The target is an anti-anti-sigma factor from Gammaproteobacteria: MRPGQILVADHAGVYVIKMVGDVRLTLCISFDQFIDTMFSRDDFCDVMFDLSEAEAIDSTTLGLMAKIALQGREEKGITPVIFSNNDSINRLLQTMGFQEIFTIVSDLEAPVQPEQPLAMDATEEQQVKEKVIEAHKILMGLNQDNRETFRNLVKMLEER

The starting binder is an antibody Fv: VH: QVQLKESGPGLVAPSQSLSITCTVSGFSSSLYFDNWIRQPPGKGLEWLGMIGPWGNLFYNSALKSRLSITKDNSKSQVFLKMNSLQTDDTARYYCARVNFKSITPLVMRYWGQGTLVTVSA VL: DIQMTQTTSSLSASLGDRVTISCRASHDIYKDLNWYQQKPDGTLKLLIYYASKLYSGVPSRFSGSGSGTDYSLTISNLEQEDVATYFCQQSDDVPFTFGGGTKLEIK

The two are predicted to dock like this:
Amino acid sequence: MRPGQILVADHAGVYVIKMVGDVRLTLCISFDQFIDTMFSRDDFCDVMFDLSEAEAIDSTTLGLMAKIALQGREEKGITPVIFSNNDSINRLLQTMGFQEIFTIVSDLEAPVQPEQPLAMDATEEQQVKEKVIEAHKILMGLNQDNRETFRNLVKMLEER
Amino acid sequence: QVQLKESGPGLVAPSQSLSITCTVSGFSSSLYFDNWIRQPPGKGLEWLGMIGPWGNLFYNSALKSRLSITKDNSKSQVFLKMNSLQTDDTARYYCARVNFKSITPLVMRYWGQGTLVTVSA
Amino acid sequence: DIQMTQTTSSLSASLGDRVTISCRASHDIYKDLNWYQQKPDGTLKLLIYYASKLYSGVPSRFSGSGSGTDYSLTISNLEQEDVATYFCQQSDDVPFTFGGGTKLEIK
Repeated sequence: MRPGQILVADHAGVYVIKMVGDVRLTLCISFDQFIDTMFSRDDFCDVMFDLSEAEAIDSTTLGLMAKIALQGREEKGITPVIFSNNDSINRLLQTMGFQEIFTIVSDLEAPVQPEQPLAMDATEEQQVKEKVIEAHKILMGLNQDNRETFRNLVKMLEER
Repeated sequence: QVQLKESGPGLVAPSQSLSITCTVSGFSSSLYFDNWIRQPPGKGLEWLGMIGPWGNLFYNSALKSRLSITKDNSKSQVFLKMNSLQTDDTARYYCARVNFKSITPLVMRYWGQGTLVTVSA
Repeated sequence: DIQMTQTTSSLSASLGDRVTISCRASHDIYKDLNWYQQKPDGTLKLLIYYASKLYSGVPSRFSGSGSGTDYSLTISNLEQEDVATYFCQQSDDVPFTFGGGTKLEIK
């Protein structure tokens, strides 16, 4: 399994986020900072995900993807598109209820190919812990099944 | 894949301390809880405690005063220490990992084979 | 602490039989109920999680059900390799408690 990367680019305010390999929480701070920067841009128009080279995506990263969908709907009136052609990833997206907040397609040409990887920042443990908790609370808010799946994890992480 | 192996002393005298090491090998997610469980001969399983990804600790309250769980991430090792052993602490001791990936709940997916510890004078 | 009770401590059945093992919690555990198989050599593995979800690689003849305080594990079409002790375990609150186990034998 390839080391995980999140590659980003924009074209005329349309952002493409590409996930490659085994995407893990080690990128969660950089990814969350990118989310804030993206939505702050005056020229922001839309965002889409290219998951065609993703091999695994952890639940922290899924929570941050959901953050983009929820913030995009609330602040920009958009429903982001996910391109995914892998059965394992598609099952994961459906299990999380992502079909209710994203438009999931199996065939799409992106307007630009992302080449810029997000940096793996030097990780401050408390900041990562808080982001992991936030990401899982977002997933819990999507539906009842997710709430039941993650409530104990969040409870255990919050104690201490 | 992920493999866990316990290494312990085998035989320990009463009133002494027990130290067991769980060595974890293979690739895993960066979010995990490592658990200690014991089974006295002919009896059921008893959860002892766990240590989380950032060192958060949870102990069985009945044994808390005698237990210490620590870890060394650079060596992929988790340690159990138990003080003031008595003969009824004789058991097979297991480590088990909760290794949540994406949608899995908080469950012990990976188990070591267990190591027998006998407390006898 | 949440008490987990498996009232049947041992069970004898024939090859091809369908058996059901019960587990009761002292409090609602909101389906945070897992089933483990312990082989005679002491090896433990996960079978069912979240009351009814089959763990990867586990044969489909195993199934779980239940909610609230009452849960069960069903093994259909019993095979010789199913000779083991079966433990339920709750993961709703610490300490993560186990049932007393149900030893399954083939007669």

The site is largely helical. In the starting complex, the heavy chain covers a hydrophobic patch formed by target residues L25, V132, L153, M156 and L157, while the light chain meets the polar E148, R151, N152 and K155. Binder residues carry the prefix H: (heavy) or L: (light), target residues have none, and numbering is sequential along each chain, not an antibody scheme. All structures and binding outcomes here are predictions, with no affinity measurements behind them.

Problem: H:F33, in CDR-H1, rests against L153, M156 and L157. What does H:F33Y do to the starting design?

Solution: It is predicted to weaken binding, and the variant cannot be placed reliably on the target. The added hydroxyl may be costly to bury among nonpolar side chains. The starting design remains the current lead.

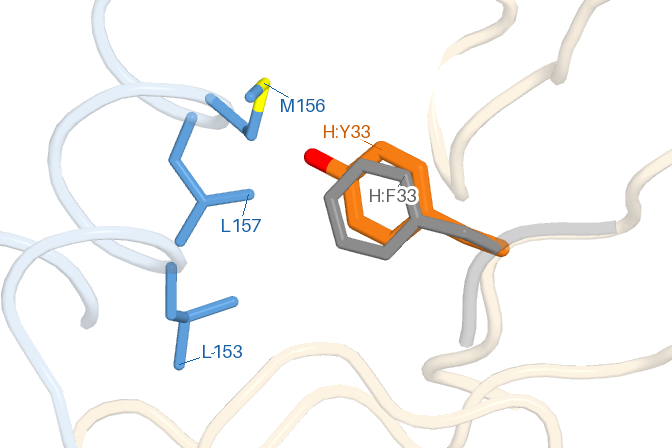
H:F33Y overlaid on the starting pose near L153, M156 and L157, with the old side chain gray, the new one orange and target residues blue. Only one of the repeated predictions is pictured each time, with dashes for its possible hydrogen bonds; the text counts only contacts that most of the models share.

Problem: H:P105, in CDR-H3, only grazes T149. How does H:P105L fare?

Solution: Predicted affinity is far lower, with no trustworthy binding geometry, so the change is dropped. Leucine may sacrifice the proline's rigidity while offering little to these polar surroundings.

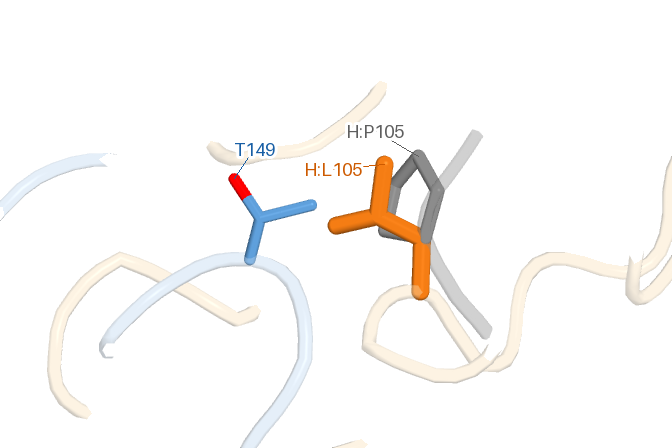
H:P105L overlaid on the starting pose beside T149.

Problem: What if that same proline, with its light touch on T149, is changed by H:P105R?

Solution: This is predicted to strengthen binding and becomes the current lead. H:R105 donates a hydrogen bond to the E148 backbone, so a long, polar side chain seems to suit the spot. Elsewhere, H:L31 reaches L153, H:N56 bonds to the L157 backbone, H:M50 leaves M156, and H:K101 comes close to R24.

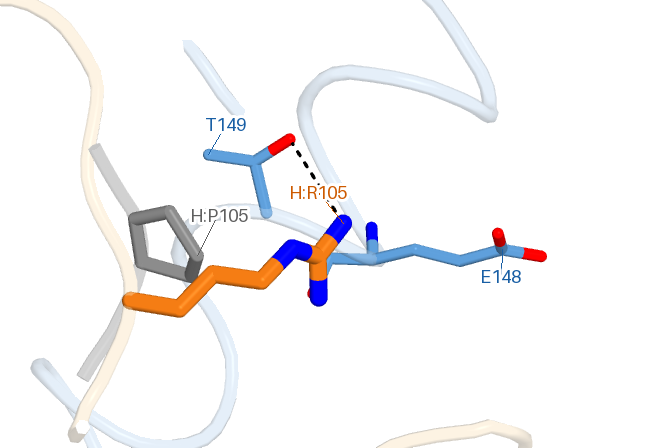
H:P105R with E148 and T149.

Problem: H:F27, in CDR-H1, has no steady target contact, while H:R105 bonds to the E148 backbone. What comes of H:F27M/R105L?

Solution: The pair is expected to hurt badly and is discarded. H:M27 merely brushes R24, and H:L105 leans on T149 but cannot replace the hydrogen bond. That loss is a plausible cause, although the methionine may share the blame.

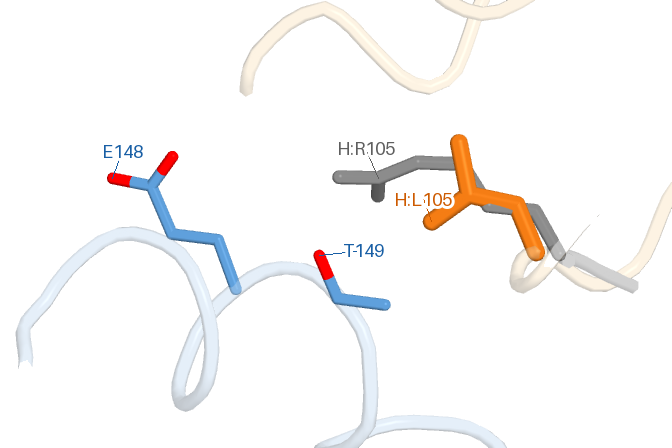
H:R105L with E148 and T149.

Problem: H:K101, in CDR-H3, sits near the like-charged R24. What is the effect of H:K101Y?

Solution: The variant is predicted to bind more tightly and takes over as the current lead. H:Y101 hydrogen-bonds to D22 and lies against both D22 and R24, while H:M50 returns to M156. The change probably relieves a repulsion and supplies a ring and hydroxyl that fit this charged loop.

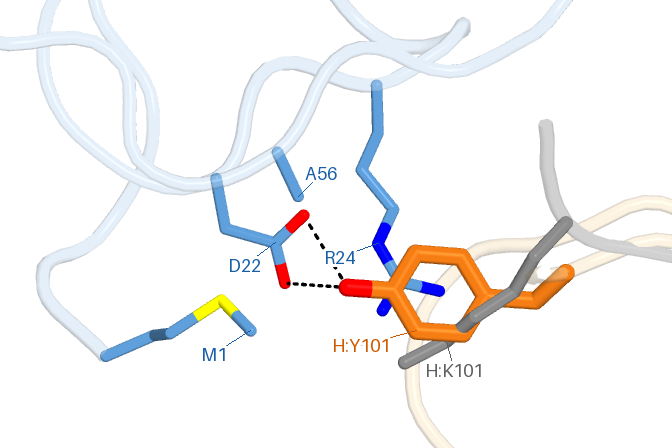
H:K101Y with D22, R24 and A56.

Problem: H:F33 contacts L153, M156 and L157, and H:N56, in CDR-H2, bonds to the backbone of L157 and E159. How does H:F33N/N56F turn out?

Solution: It is predicted to diminish binding sharply, leaving no dependable pose, and is rejected. A polar group now replaces the ring at the hydrophobic patch, and a ring replaces the amide that bonded to backbone. Either could be responsible.

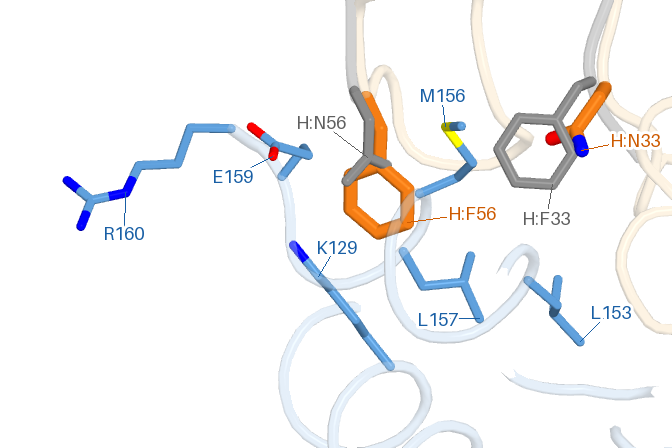
H:F33N/N56F overlaid on the current lead's pose near L153, M156, L157 and E159.

Problem: In the current lead, H:I103 of CDR-H3 makes no lasting contact with the target. Does H:I103G matter?

Solution: Predicted affinity is lower, so the isoleucine stays. The glycine makes no lasting contact either, and although H:R105 now meets T149, the contacts do not explain the result. Extra loop flexibility is one possibility.

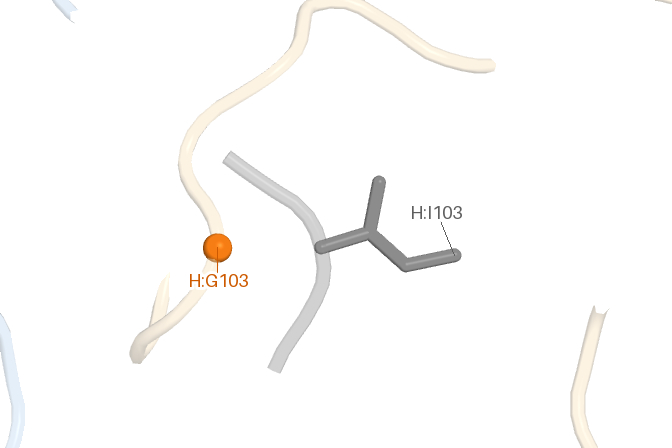
H:I103G, with no target residue close enough to be drawn.

Problem: H:S30, in CDR-H1, skims R24 and L25, and H:R105 holds the E148 backbone. What happens with H:S30F/R105N?

Solution: This variant is predicted to bind much more weakly and is set aside. H:F30 finds no steady partner, and H:N105 only brushes T149. H:L31 also loses V132, and H:F33 loses L153. Asparagine may be too short to stand in for arginine, but the two changes cannot be separated.

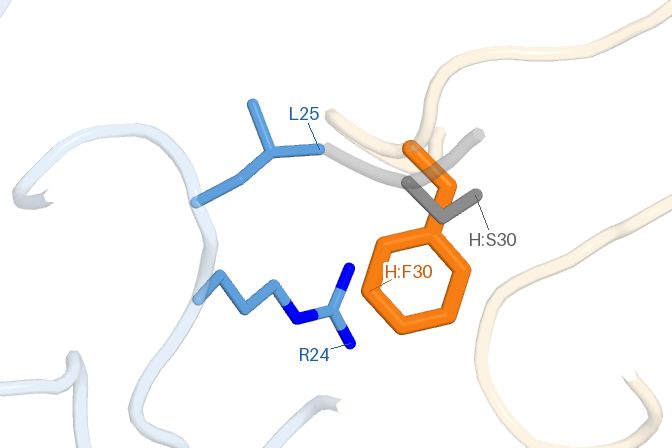
H:S30F with R24 and L25.

Problem: What does H:R105Y alone do in place of the arginine that bonds to the E148 backbone?

Solution: It is expected to hurt, and arginine is kept. H:Y105 touches and hydrogen-bonds to T149 instead. Meanwhile H:L31 loses V132, and L:D92 shifts its backbone bond from N152 to K155. A hydrogen bond by itself appears insufficient here; arginine's reach or charge may count too.

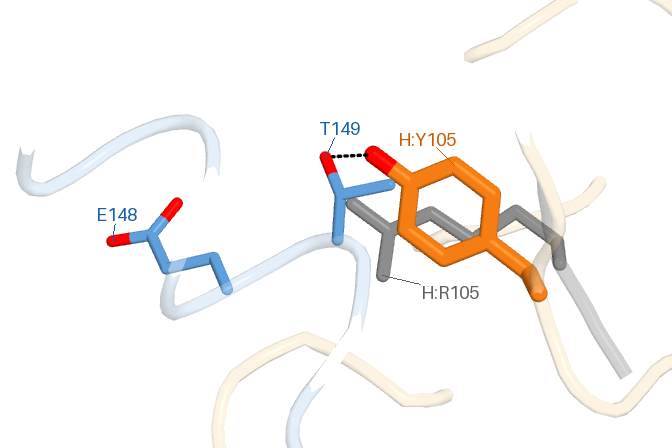
H:R105Y with E148 and T149.

Problem: H:S29, in CDR-H1, bonds to R24 through its backbone, and H:W54, in CDR-H2, lies against E125, V128, K129, V132 and L157. How does H:S29P/W54F compare with the current lead?

Solution: The pair is predicted to boost binding, and both changes are carried forward. H:P29 keeps the R24 bond and adds contact with T26, while H:F54 retains the tryptophan's partners. H:S28 settles against R24, and H:M50 leaves M156. Proline may steady the loop and the smaller ring may fit more comfortably, but neither was tested alone.

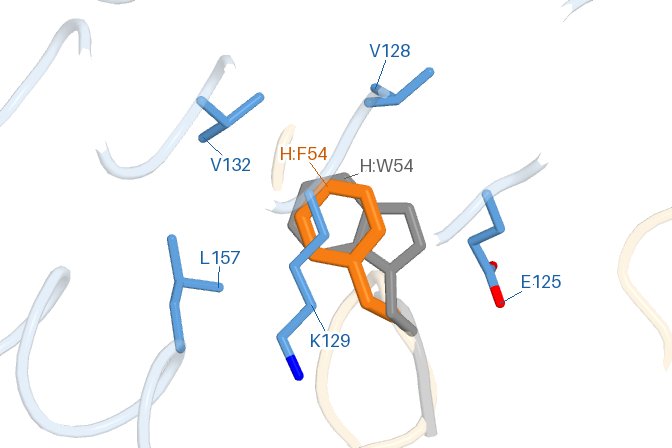
H:W54F with E125, V128, K129, V132 and L157.

Problem: H:N56 hydrogen-bonds to the backbone of L157 and E159. What follows from H:N56I?

Solution: Predicted affinity falls steeply, and the change is not kept. H:I56 touches K129 and L157 but has no side-chain group that can hydrogen-bond. CDR-H1 also rearranges its contacts, with H:P29 losing R24 and T26. The exposed backbone at the end of this target helix probably needs a polar partner.

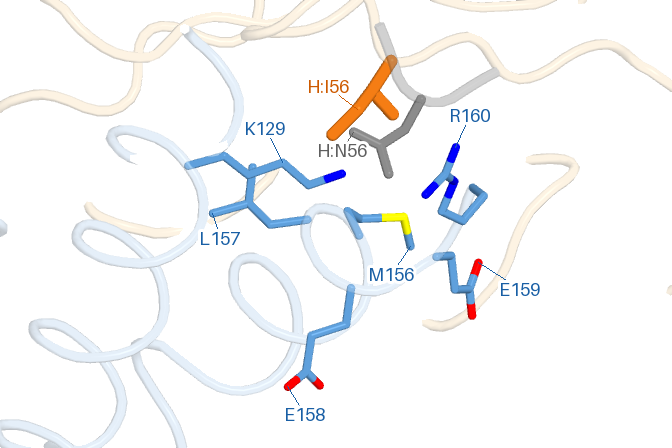
H:N56I with K129, M156, L157 and E159.

Problem: H:P29 engages R24 and T26, and H:F54 spans E125, V128, K129, V132 and L157. What is the outcome of H:P29D/F54Y?

Solution: It is predicted to weaken binding, so the current lead stands. H:D29 preserves the proline's contacts, but H:Y54 loses V132 and H:S28 slips off R24. A looser loop or an awkwardly placed hydroxyl could each account for this.

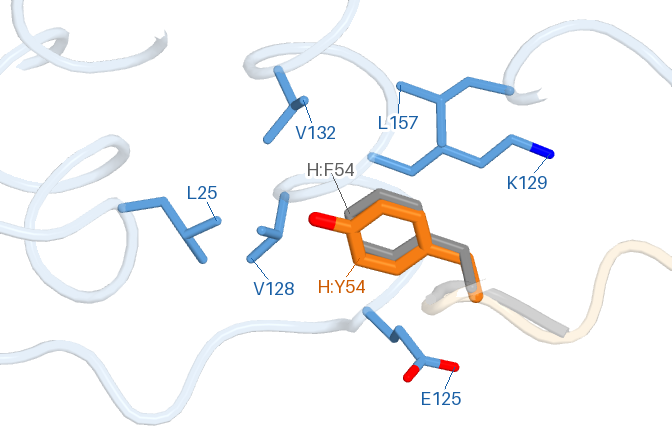
H:F54Y with E125, V128, K129, V132 and L157.

Problem: H:S28, in CDR-H1, lies against R24, and H:L106, in CDR-H3, against N152 and M156. What does H:S28E/L106R do?

Solution: The pair is expected to hurt severely and is abandoned; its position on the target is too uncertain to interpret. Forcing a large, charged arginine against M156 could be disruptive, though the glutamate cannot be cleared.

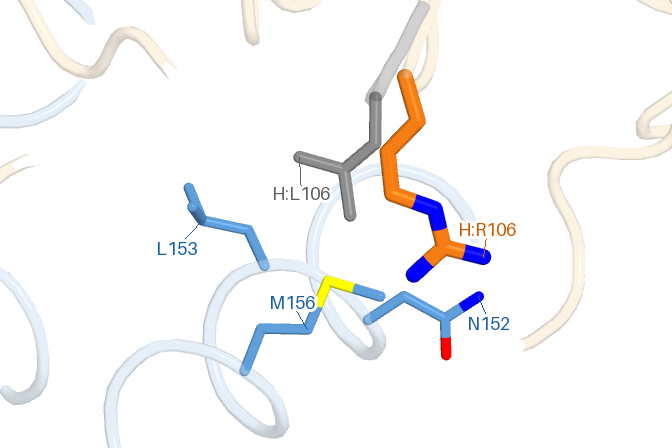
H:L106R overlaid on the current lead's pose near N152, L153 and M156.

Problem: H:L31, in CDR-H1, nestles among L25, V132 and L153. How does its isomer do, in H:L31I?

Solution: Predicted affinity is essentially unchanged, and leucine stays. H:I31 keeps V132 and L153 while losing L25, which suggests that this hydrophobic spot tolerates some variation in shape.

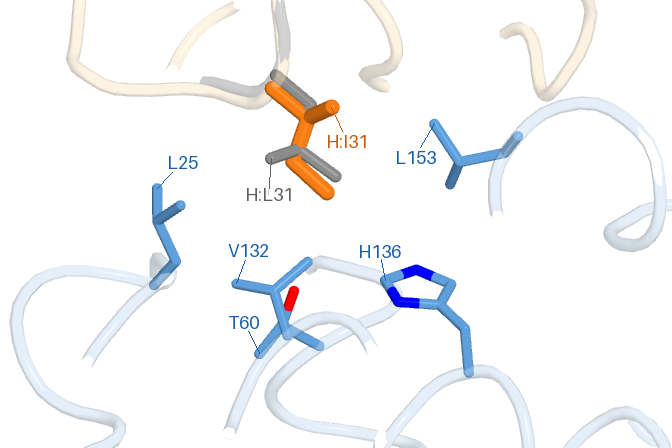
H:L31I with L25, V132 and L153.

Problem: H:I103 has no steady partner, while L:D92, in CDR-L3, forms a salt bridge with R151 and a backbone hydrogen bond to N152. What comes of H:I103G/L:D92E?

Solution: Predicted binding is about the same, and neither change is adopted. L:E92 keeps both interactions, and H:G103 skims S59, M96, T149 and F150. H:N56 and L:S91 gain hydrogen bonds as H:Y101 loses its bond to D22. Since glycine alone was unfavorable in an earlier lead, glutamate might be compensating, but the backgrounds differ.

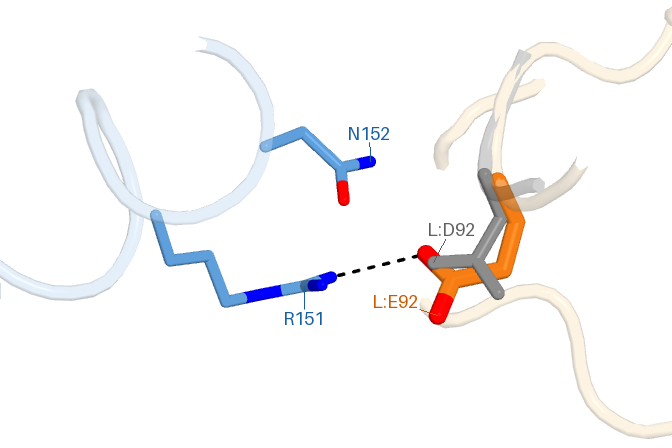
L:D92E with R151 and N152.

Problem: L:Y30, in CDR-L1, now has no steady target contact, and L:F96, in CDR-L3, rests on M156. What is the effect of L:Y30R/F96W?

Solution: Predicted affinity is higher, making this the current lead. L:R30 lies against R151 despite their like charges, and L:W96 only grazes M156. Neither contact readily explains the gain. The benefit may be indirect, since H:N56 adds a bond to the M156 backbone and H:L106 reaches L153, although H:F33 loses L157.

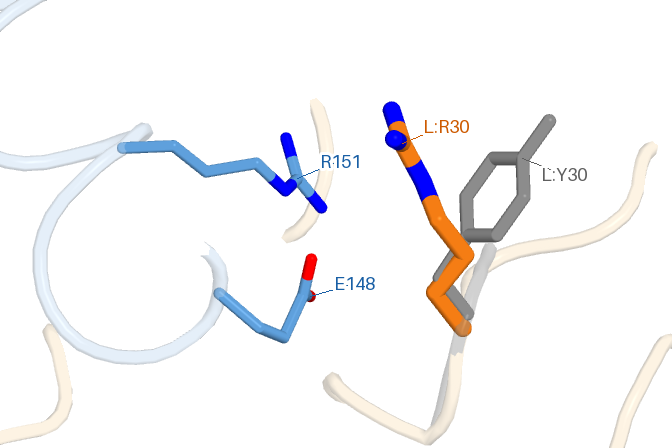
L:Y30R with E148 and R151.

Problem: H:F54 covers E125, V128, K129, V132 and L157. L:D32, in CDR-L1, forms a salt bridge with R151 and a hydrogen bond with N152, close to the like-charged E148. How does H:F54I/L:D32E fare?

Solution: It is predicted to diminish binding greatly, yields no reliable complex, and is dropped. Isoleucine may cover the surface less well than a flat ring, or the longer glutamate may upset closely spaced polar contacts.

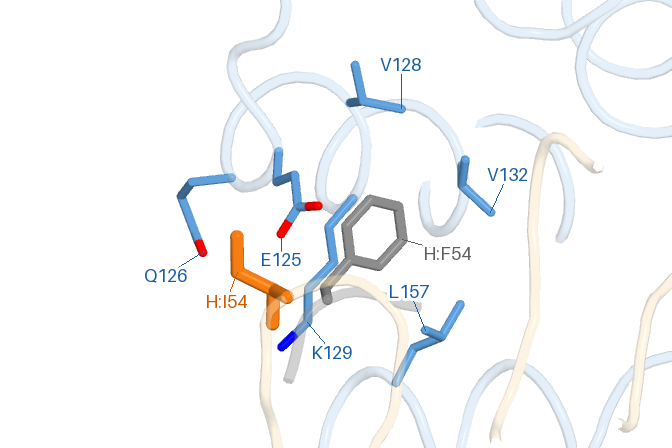
H:F54I overlaid on the current lead's pose near E125, V128, K129, V132 and L157.

The best design overall carries H:S29P/W54F/K101Y/P105R and L:Y30R/F96W. It is predicted to bind far more tightly than the start, with a confidently modelled interface: VH: QVQLKESGPGLVAPSQSLSITCTVSGFSPSLYFDNWIRQPPGKGLEWLGMIGPFGNLFYNSALKSRLSITKDNSKSQVFLKMNSLQTDDTARYYCARVNFYSITRLVMRYWGQGTLVTVSA VL: DIQMTQTTSSLSASLGDRVTISCRASHDIRKDLNWYQQKPDGTLKLLIYYASKLYSGVPSRFSGSGSGTDYSLTISNLEQEDVATYFCQQSDDVPWTFGGGTKLEIK

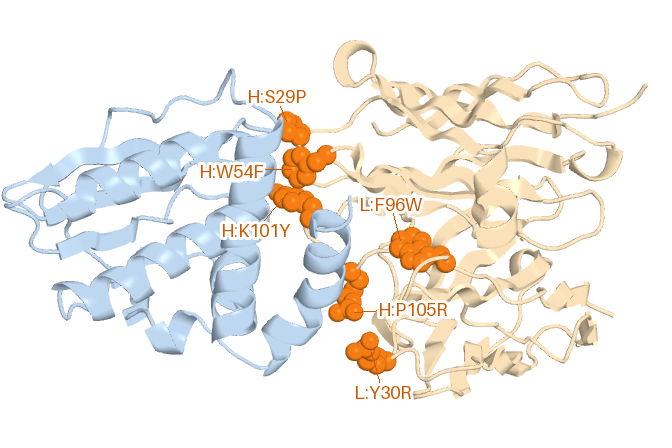
The whole final complex, with the target pale blue, the binder pale orange and the changed side chains as orange spheres.

For this target, the predictions favor nonpolar cover over V132, L153, M156 and L157. That means phenylalanine at H:33 and H:54, leucine or isoleucine at H:31, and leucine at H:106, supported by H:P53, H:F58, H:F100 and L:V94.

Around that patch, they favor well-placed polar groups. H:N56 bonds to the backbone of M156, L157 and E159, and H:Y101 serves D22 and R24, with H:P29 nearby. The acidic L:D32, L:D92 and L:D93 meet R151, N152 and K155, and glutamate appears tolerable at L:92. Arginine is the best residue tried at H:105, although its E148 bond is not among the final model's steady contacts. The changes at H:29 and H:54, like those at L:30 and L:96, are supported only as pairs.

The predictions argue against a hydroxyl on H:F33, a hydrophobic replacement for H:N56, lysine at H:101 beside R24, and glycine alone at H:103. More tentatively, because the evidence comes from paired changes, they also discourage putting a charge at H:106 or giving up the ring at H:54.